The starting design is a 77-residue minibinder whose three helices lie against the helices of its target, haemolysin XhlA from Candidatus Kentron sp. TC.

Target: MRTDPHREITQLRTDTDRRFKKVDQRFERMDKRFEQLRADMNQRLEQLYRAINTQTWKMIGGIGLIAVLGRLIERIRTLSGATWDRERNPMPVSIE

Starting design: SSEALEKVLDSGEKILDKAKNSKNKSEIFKAIKKVLNAILDGLKELADEDPELAEKLLDLFEKPFEKIIKKAKKASS

Backbone model:
């Protein structure tokens, strides 16, 4: 079987097209994932808001939910490598 | 490269600090929703520059959200 130069060039172009298509599909998957998560998140938060009563609110404590979000922010900073200079400011002591 | 995300995290932290002094259910849920949506916006912007990091952070984002929902559902039983 002989090697055909035209076949070699066609394979190279096919490989290049496959890589561009792969990048496009990754971007579309990410965008779709963001929008699906956003829609799901907002819908479930709205359902939770309607379902939760005052007694349940007292049991959960709004601060507990805020604390979970605070930990999320901290984890994102750590993983992204974002710098946060807070070593000598242990807490917001001022109420305002 | 991650300047936009850092600004979102700073803003989110301020919103949460204000909300932790509130006793109003509506204000707390508004703050939570606002912060979560802002973080998603920041991650989407990061994805233009660093899609692998944005994907990792999005994976990190999903677990705390599920934890929030699970906690609230458990207490509402």
């Amino acid at each position: 079987m002989r090697t055909d130069p035209h076949r070699e060039i066609t394979q190279l172009r096919t490989d290049t097209d496959r890589r561009f298509k792969k990048v496009d599909q990754r971007f579309e998957r990410m965008d779709k994932r963001f929008e699906q998560l956003r829609a799901d998140m907002n819908q479930r938060l709205e359902q939770l808001y309607r379902a939760i009563n005052t007694q349940t609110w007292k049991m959960i404590g709004g601060i507990g939910l805020i604390a979970v979000l605070g930990r999320l922010i901290e984890r994102i900073r750590t993983l992204s490598g974002a710098t946060w200079d807070r070593e000598r400011n242990p807490m917001p002591v001022s109420i305002e | 490269s991650s300047e936009a995300l850092e600004k979102v995290l700073d803003s989110g932290e301020k919103i949460l600090d204000k909300a932790k002094n509130s006793k109003n259910k509506s204000e707390i849920f508004k703050a939570i929703k606002k912060v979560l949506n802002a973080i998603l916006d920041g991650l989407k912007e990061l994805a233009d520059e660093d899609p692998e990091l944005a994907e990792k952070l999005l994976d990190l984002f999903e677990k705390p959200f599920e934890k929030i929902i699970k906690k609230a559902k458990k207490a509402s039983s």

Binder helix 1 meets the target from Ile66 to Arg77. Helices 2 and 3 cover hydrophobic target residues such as Phe34, Met41, Leu65 and Leu69, with salt bridges to Arg33 and Arg38 nearby. All structures and binding effects here come from models, and experiments might show something different.

Each mutant is compared with the parent sequence, the best design so far. Swapped residues belong to the binder, and their partners to the target.

What happens with Phe29 to Ser and Leu58 to Met? Phe29, in helix 2, rests on Leu48, Tyr49, Ile52 and Trp57; Leu58, in helix 3, touches Arg33, Phe34 and Leu37.

Prediction: The effect is negative, and the mutant has no reliable placement. Serine probably leaves a hydrophobic patch uncovered, though methionine may share the blame.

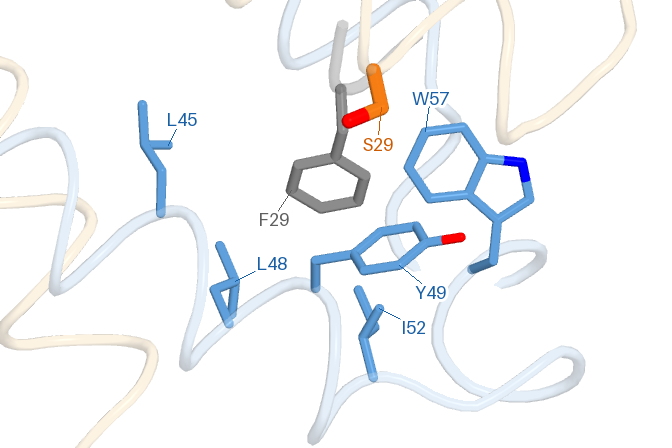
Phe29 to Ser overlaid on the parent pose near Leu48, Tyr49 and Trp57, with the old side chain gray, the new orange and the target blue. Here and below, any dashes link polar atoms that lie close in one sampled model; some don't hold up in repeat predictions, and the text doesn't count them.

How do Ile39 to Ser and Ala72 to Ile fare? Ile39, in helix 2, contacts Ile76, and Ala72, in helix 3, contacts Leu48.

Prediction: The pair is expected to hurt badly, leaving the binding geometry uncertain. Lost hydrophobic bulk at 39 or crowding at 72 could be responsible.

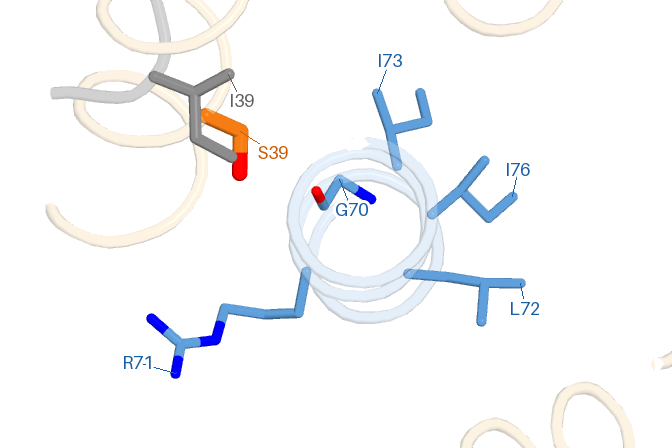
Ile39 to Ser near target Leu72, Ile73 and Ile76.

What about Ala19 to Tyr, Lys33 to Ile and Glu62 to Gln? Ala19, in helix 1, grazes Ile66; Lys33 lies against Asn42 and Leu45; Glu62 pairs with Arg33 and touches Leu37.

Prediction: These swaps are predicted to destabilize the complex greatly, and no dependable pose emerges. Glutamine cannot keep the salt bridge and tyrosine needs more room, but the causes cannot be separated.

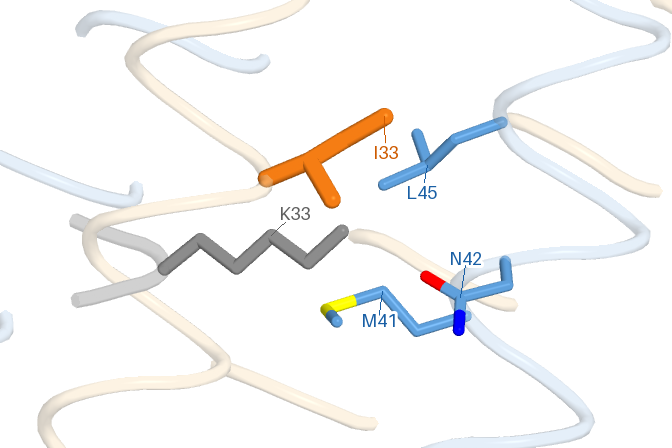
Lys33 to Ile beside target Met41, Asn42 and Leu45.

What does Lys25 to Trp do? This helix 2 lysine touches Tyr49, Ile52 and Trp57 and hydrogen-bonds to the backbone of the first two.

Prediction: The effect is roughly neutral. Tryptophan meets Tyr49, Ile52, Lys58 and Gly62, but the hydrogen bonds go, and binder Ile28 and Phe29 leave Trp57. Gains and losses seem to cancel.

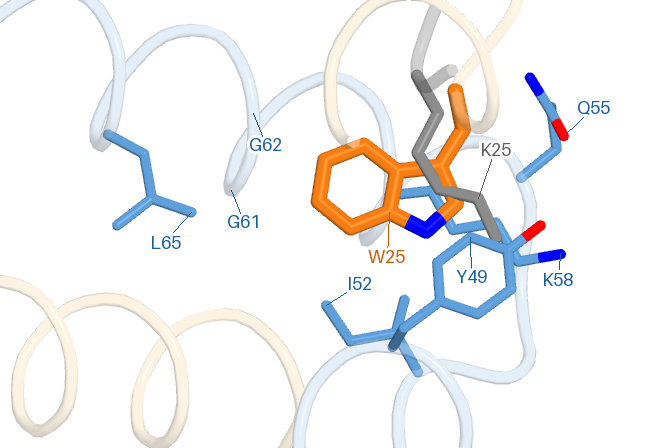
Lys25 to Trp among target Tyr49, Ile52, Lys58 and Gly62.

How does Leu60 to Asp change things? The leucine, in helix 3, lies against Arg75, Ile76 and Leu79.

Prediction: The swap is expected to help, and it enters the parent sequence. Aspartate gives up Ile76 and Leu79 but forms a salt bridge with Arg75. Pairing that charge apparently outweighs the lost hydrophobic contact.

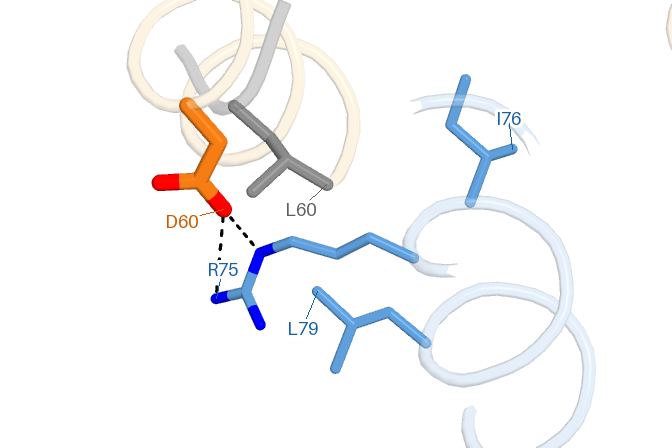
Leu60 to Asp beside target Arg75, Ile76 and Leu79.

What follows from Ser1 to Gln, Phe61 to Leu and Ala72 to Tyr? Ser1 has no lasting partner, Phe61 in helix 3 touches Met41, Leu69 and Leu72, and Ala72 meets Leu48.

Prediction: The effect is negative, so the parent stays. Gln1 remains free, Leu61 loses Leu69, and Tyr72 adds Ile52. Thinner packing at 61 or excess bulk at 72 may be the cost.

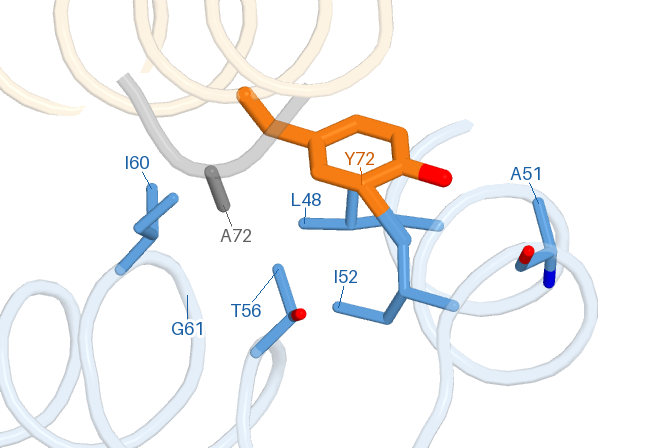
Ala72 to Tyr near target Leu48 and Ile52.

Do Lys25 to Thr and Ile68 to His make a difference? Lys25 now touches Tyr49, Thr54 and Trp57, with a backbone hydrogen bond to Trp57; Ile68, in helix 3, covers Gly64 and Leu65.

Prediction: Little changes, and neither swap is kept. Threonine retains that bond while trading Tyr49 for Lys58. Histidine keeps both partners and hydrogen-bonds to the backbone of Ile60 and Gly61, so new bonds alone do not guarantee a gain.

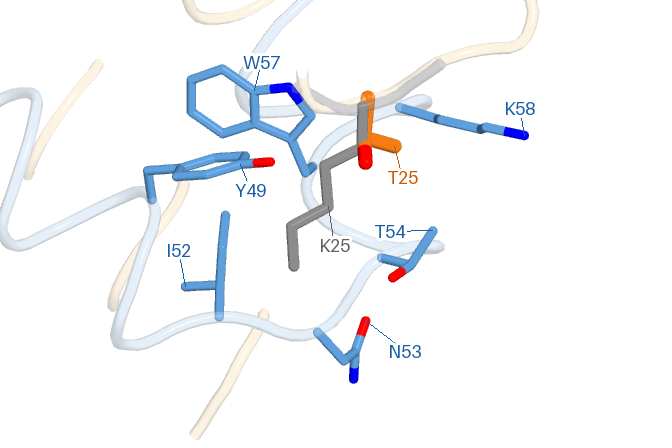
Lys25 to Thr near target Thr54, Trp57 and Lys58.

What comes of Glu13 to Gln with Ile68 to Gln? Glu13, in helix 1, pairs with Arg77 but sits near the like-charged Glu74; Ile68 still covers Gly64 and Leu65.

Prediction: The pair is predicted to stabilize the complex and is carried forward. Gln13 sheds both attraction and repulsion, only brushing Gly70 and Ile73. Gln68 adds Val68 and a hydrogen bond to the Ile60 backbone. Its flexible amide may suit the backbone that glycines leave exposed, though either swap could contribute.

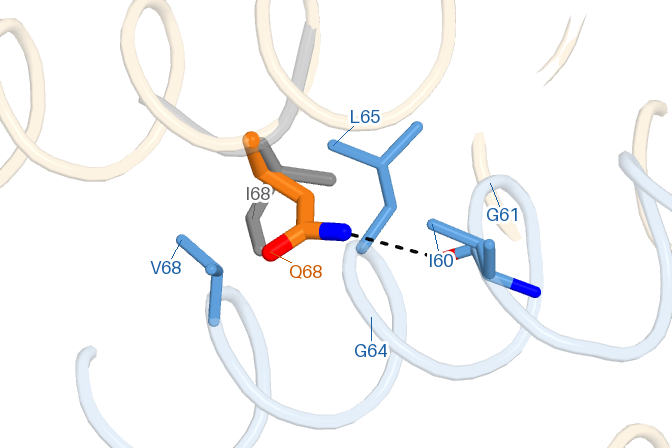
Ile68 to Gln beside target Ile60, Gly64, Leu65 and Val68.

How does a mutant with Gln13 to Glu, Leu58 to Ile and Phe65 to Tyr compare? Gln13 makes only glancing contacts, Leu58 touches Phe34 and Leu37, and Phe65, in helix 3, lies on Met41 and Leu65.

Prediction: The effect is positive, and all three join the parent sequence. Glu13 regains its charged neighbors, and Ile58 keeps the same partners. Tyr65 preserves the ring's packing while hydrogen-bonding to the Met41 backbone, a plausible but unisolated source of the gain.

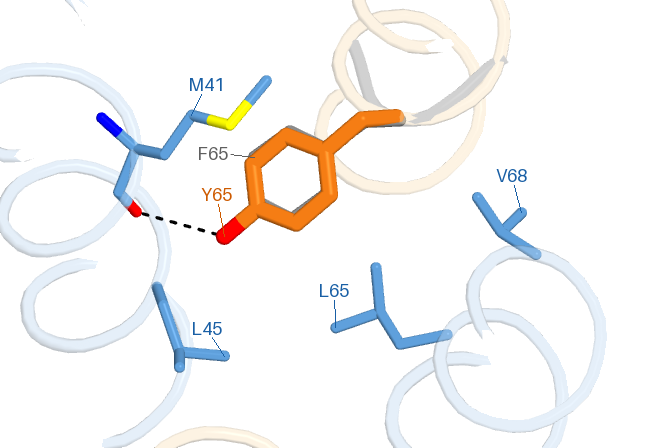
Phe65 to Tyr between target Met41 and Leu65.

What happens in helix 2 with Val35 to Trp and Leu40 to Asp? Val35 touches Leu69, and Leu40 rests on Leu37 and Arg38.

Prediction: The mutant is expected to hurt binding severely and finds no convincing pose. Tryptophan may not fit, and aspartate would put a charge against Leu37, even with an arginine nearby.

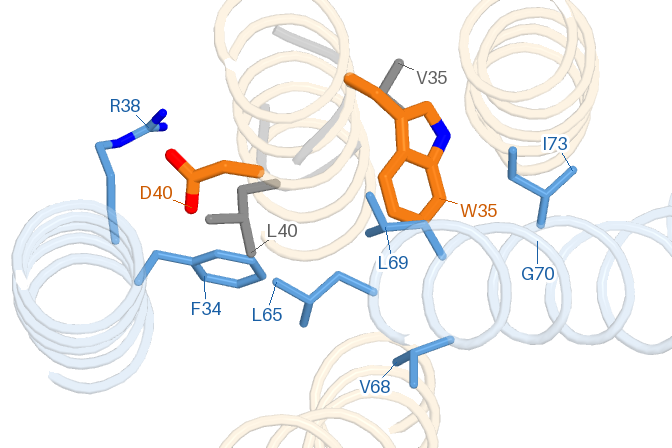
Leu40 to Asp and Val35 to Trp overlaid on the parent pose near target Phe34, Arg38 and Leu69.

What about Lys25 to Pro with Ala72 to Ser? Lys25 touches Tyr49, Thr54 and Trp57 and hydrogen-bonds with the backbone at Tyr49, Ile52 and Trp57; Ala72 meets Leu48.

Prediction: These swaps are expected to help, giving a new parent sequence. Pro25 settles against Gln55, Lys58 and Met59, while Ser72 keeps Leu48. Binder Ile28 gains Met59, and binder Phe29 gains Leu48 and Gly62. Proline often suits the start of a helix and may encourage this repacking, but serine's share is unknown.

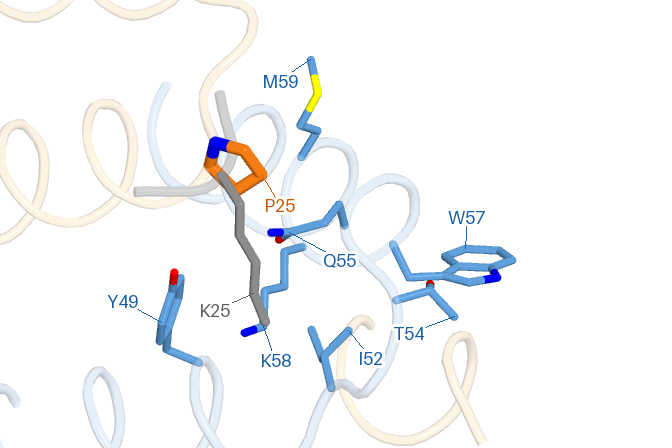
Lys25 to Pro near target Gln55, Lys58 and Met59.

Do Leu40 to Met and Lys44 to Arg matter? Leu40 contacts Leu37 and Arg38; Lys44, in helix 2, lies on Phe34 and pairs with Asp31 and Glu35.

Prediction: Binding is about unchanged, and the parent stands. Met40 holds only Leu37. Arg44 keeps both salt bridges but approaches the like-charged Arg38. Both swaps largely conserve the original chemistry, which may explain the tolerance.

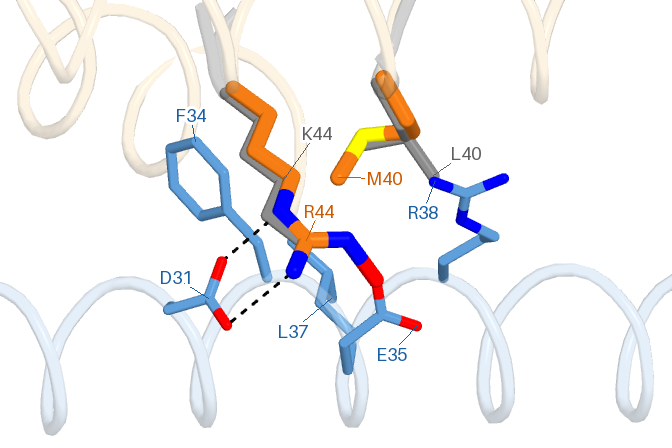
Lys44 to Arg and Leu40 to Met near target Asp31, Glu35, Leu37 and Arg38.

And Lys44 to Glu with Lys56 to Arg? Lys44 pairs with Asp31 and Glu35, while Lys56, in helix 3, touches Leu79 near the positive Arg75.

Prediction: The effect is again neutral, and neither is adopted. Glu44 faces repulsion from Asp31 but pairs with Arg38 and still touches Phe34; Arg56 just skims Leu79. The mixed charges around 44 seem to offer either sign a partner.

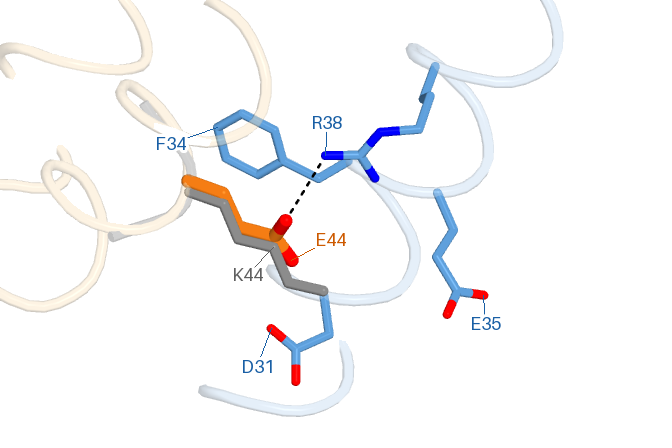
Lys44 to Glu among target Asp31, Phe34, Glu35 and Arg38.

How do Ile28 to Glu and Leu40 to Ala fare? Ile28, in helix 2, sits on Met59 and Gly62, and Leu40 on Leu37 and Arg38.

Prediction: The pair is predicted to destabilize the complex and is dropped. Glu28 hydrogen-bonds to Trp57 and touches Gly62 and Ile66, but loses Met59, as does binder Pro25. Ala40 no longer reaches Leu37. Reduced hydrophobic cover at either site is a likely cause.

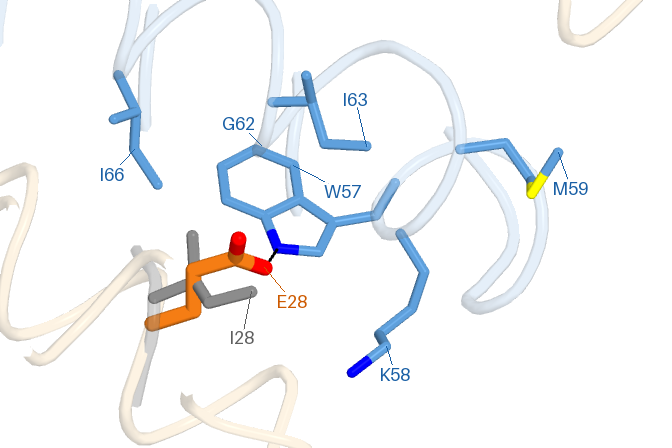
Ile28 to Glu near target Trp57, Met59, Gly62 and Ile66.

What results from Leu16 to Val, Leu40 to Ile and Tyr65 to Lys? Leu16, in helix 1, touches Ile66 and Leu69; Leu40 touches Leu37 and Arg38; Tyr65 packs between Met41 and Leu65, bonding to the Met41 backbone.

Prediction: The effect is strongly negative. Val16 keeps its partners and Ile40 even adds Phe34, but Lys65 holds nothing consistently. Losing the aromatic ring is the leading suspect, although it is not tested alone.

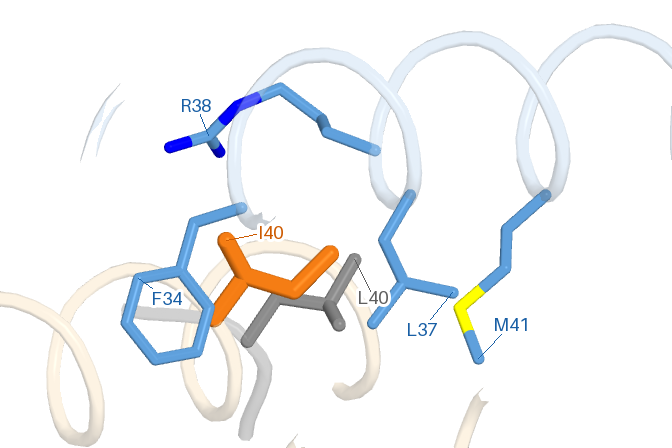
Leu40 to Ile beside target Phe34, Leu37 and Arg38.

What do Ile28 to Phe and Gln68 to Val do? Ile28 contacts Met59 and Gly62, and Gln68 lies along Gly64, Leu65 and Val68.

Prediction: They are expected to hurt considerably, so the parent remains. Phe28 trades Met59 for Ile66, binder Pro25 loses Gln55 and Met59, and the shorter valine no longer reaches target Val68. As with glutamate at 28, disrupted packing around Met59 may matter, though valine could also be responsible.

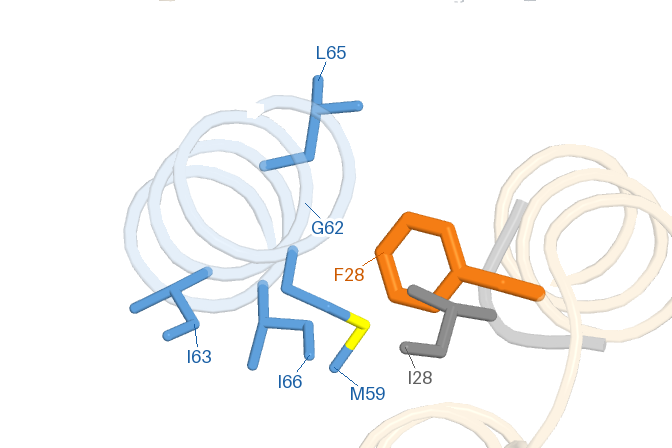
Ile28 to Phe near target Met59, Gly62 and Ile66.

The best design overall carries Lys25 to Pro, Leu58 to Ile, Leu60 to Asp, Phe65 to Tyr, Ile68 to Gln and Ala72 to Ser. It is predicted to bind far better than the start, with a confidently modelled interface.

Final design: SSEALEKVLDSGEKILDKAKNSKNPSEIFKAIKKVLNAILDGLKELADEDPELAEKLIDDFEKPYEKQIKKSKKASS

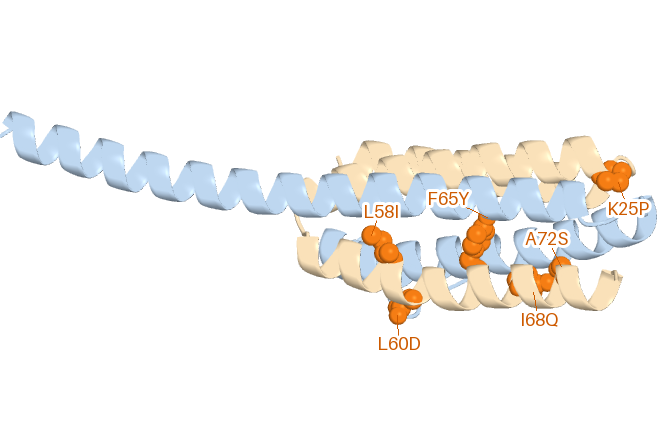
The whole final complex, with the target pale blue, the binder pale orange and the changed side chains as orange spheres.

For this target, the predictions favor a well-fitted hydrophobic center. Binder Phe29 covers Leu45, Leu48 and Tyr49, while binder Phe61 and Tyr65 meet Met41. Aliphatic binder residues fill out the surface: Ile28 against Met59, Ile39 against Leu72 and Ile73, and leucine or methionine at 40 against Leu37.

Around that center, they favor an acid at binder position 60 to pair with Arg75, the only gain traced to a single swap. Proline at 25, glutamine at 68 and a small residue at 72 all appear in improved mutants, while position 44 tolerates either charge. Binder acids also pair with the target's Arg33, Arg38, Arg44 and Arg77.

The changes to avoid, judging from mutants with several swaps, are small polar residues at 29 or 39, charges at 28, 40 or 65, and added bulk at 19, 28, 35 or 72.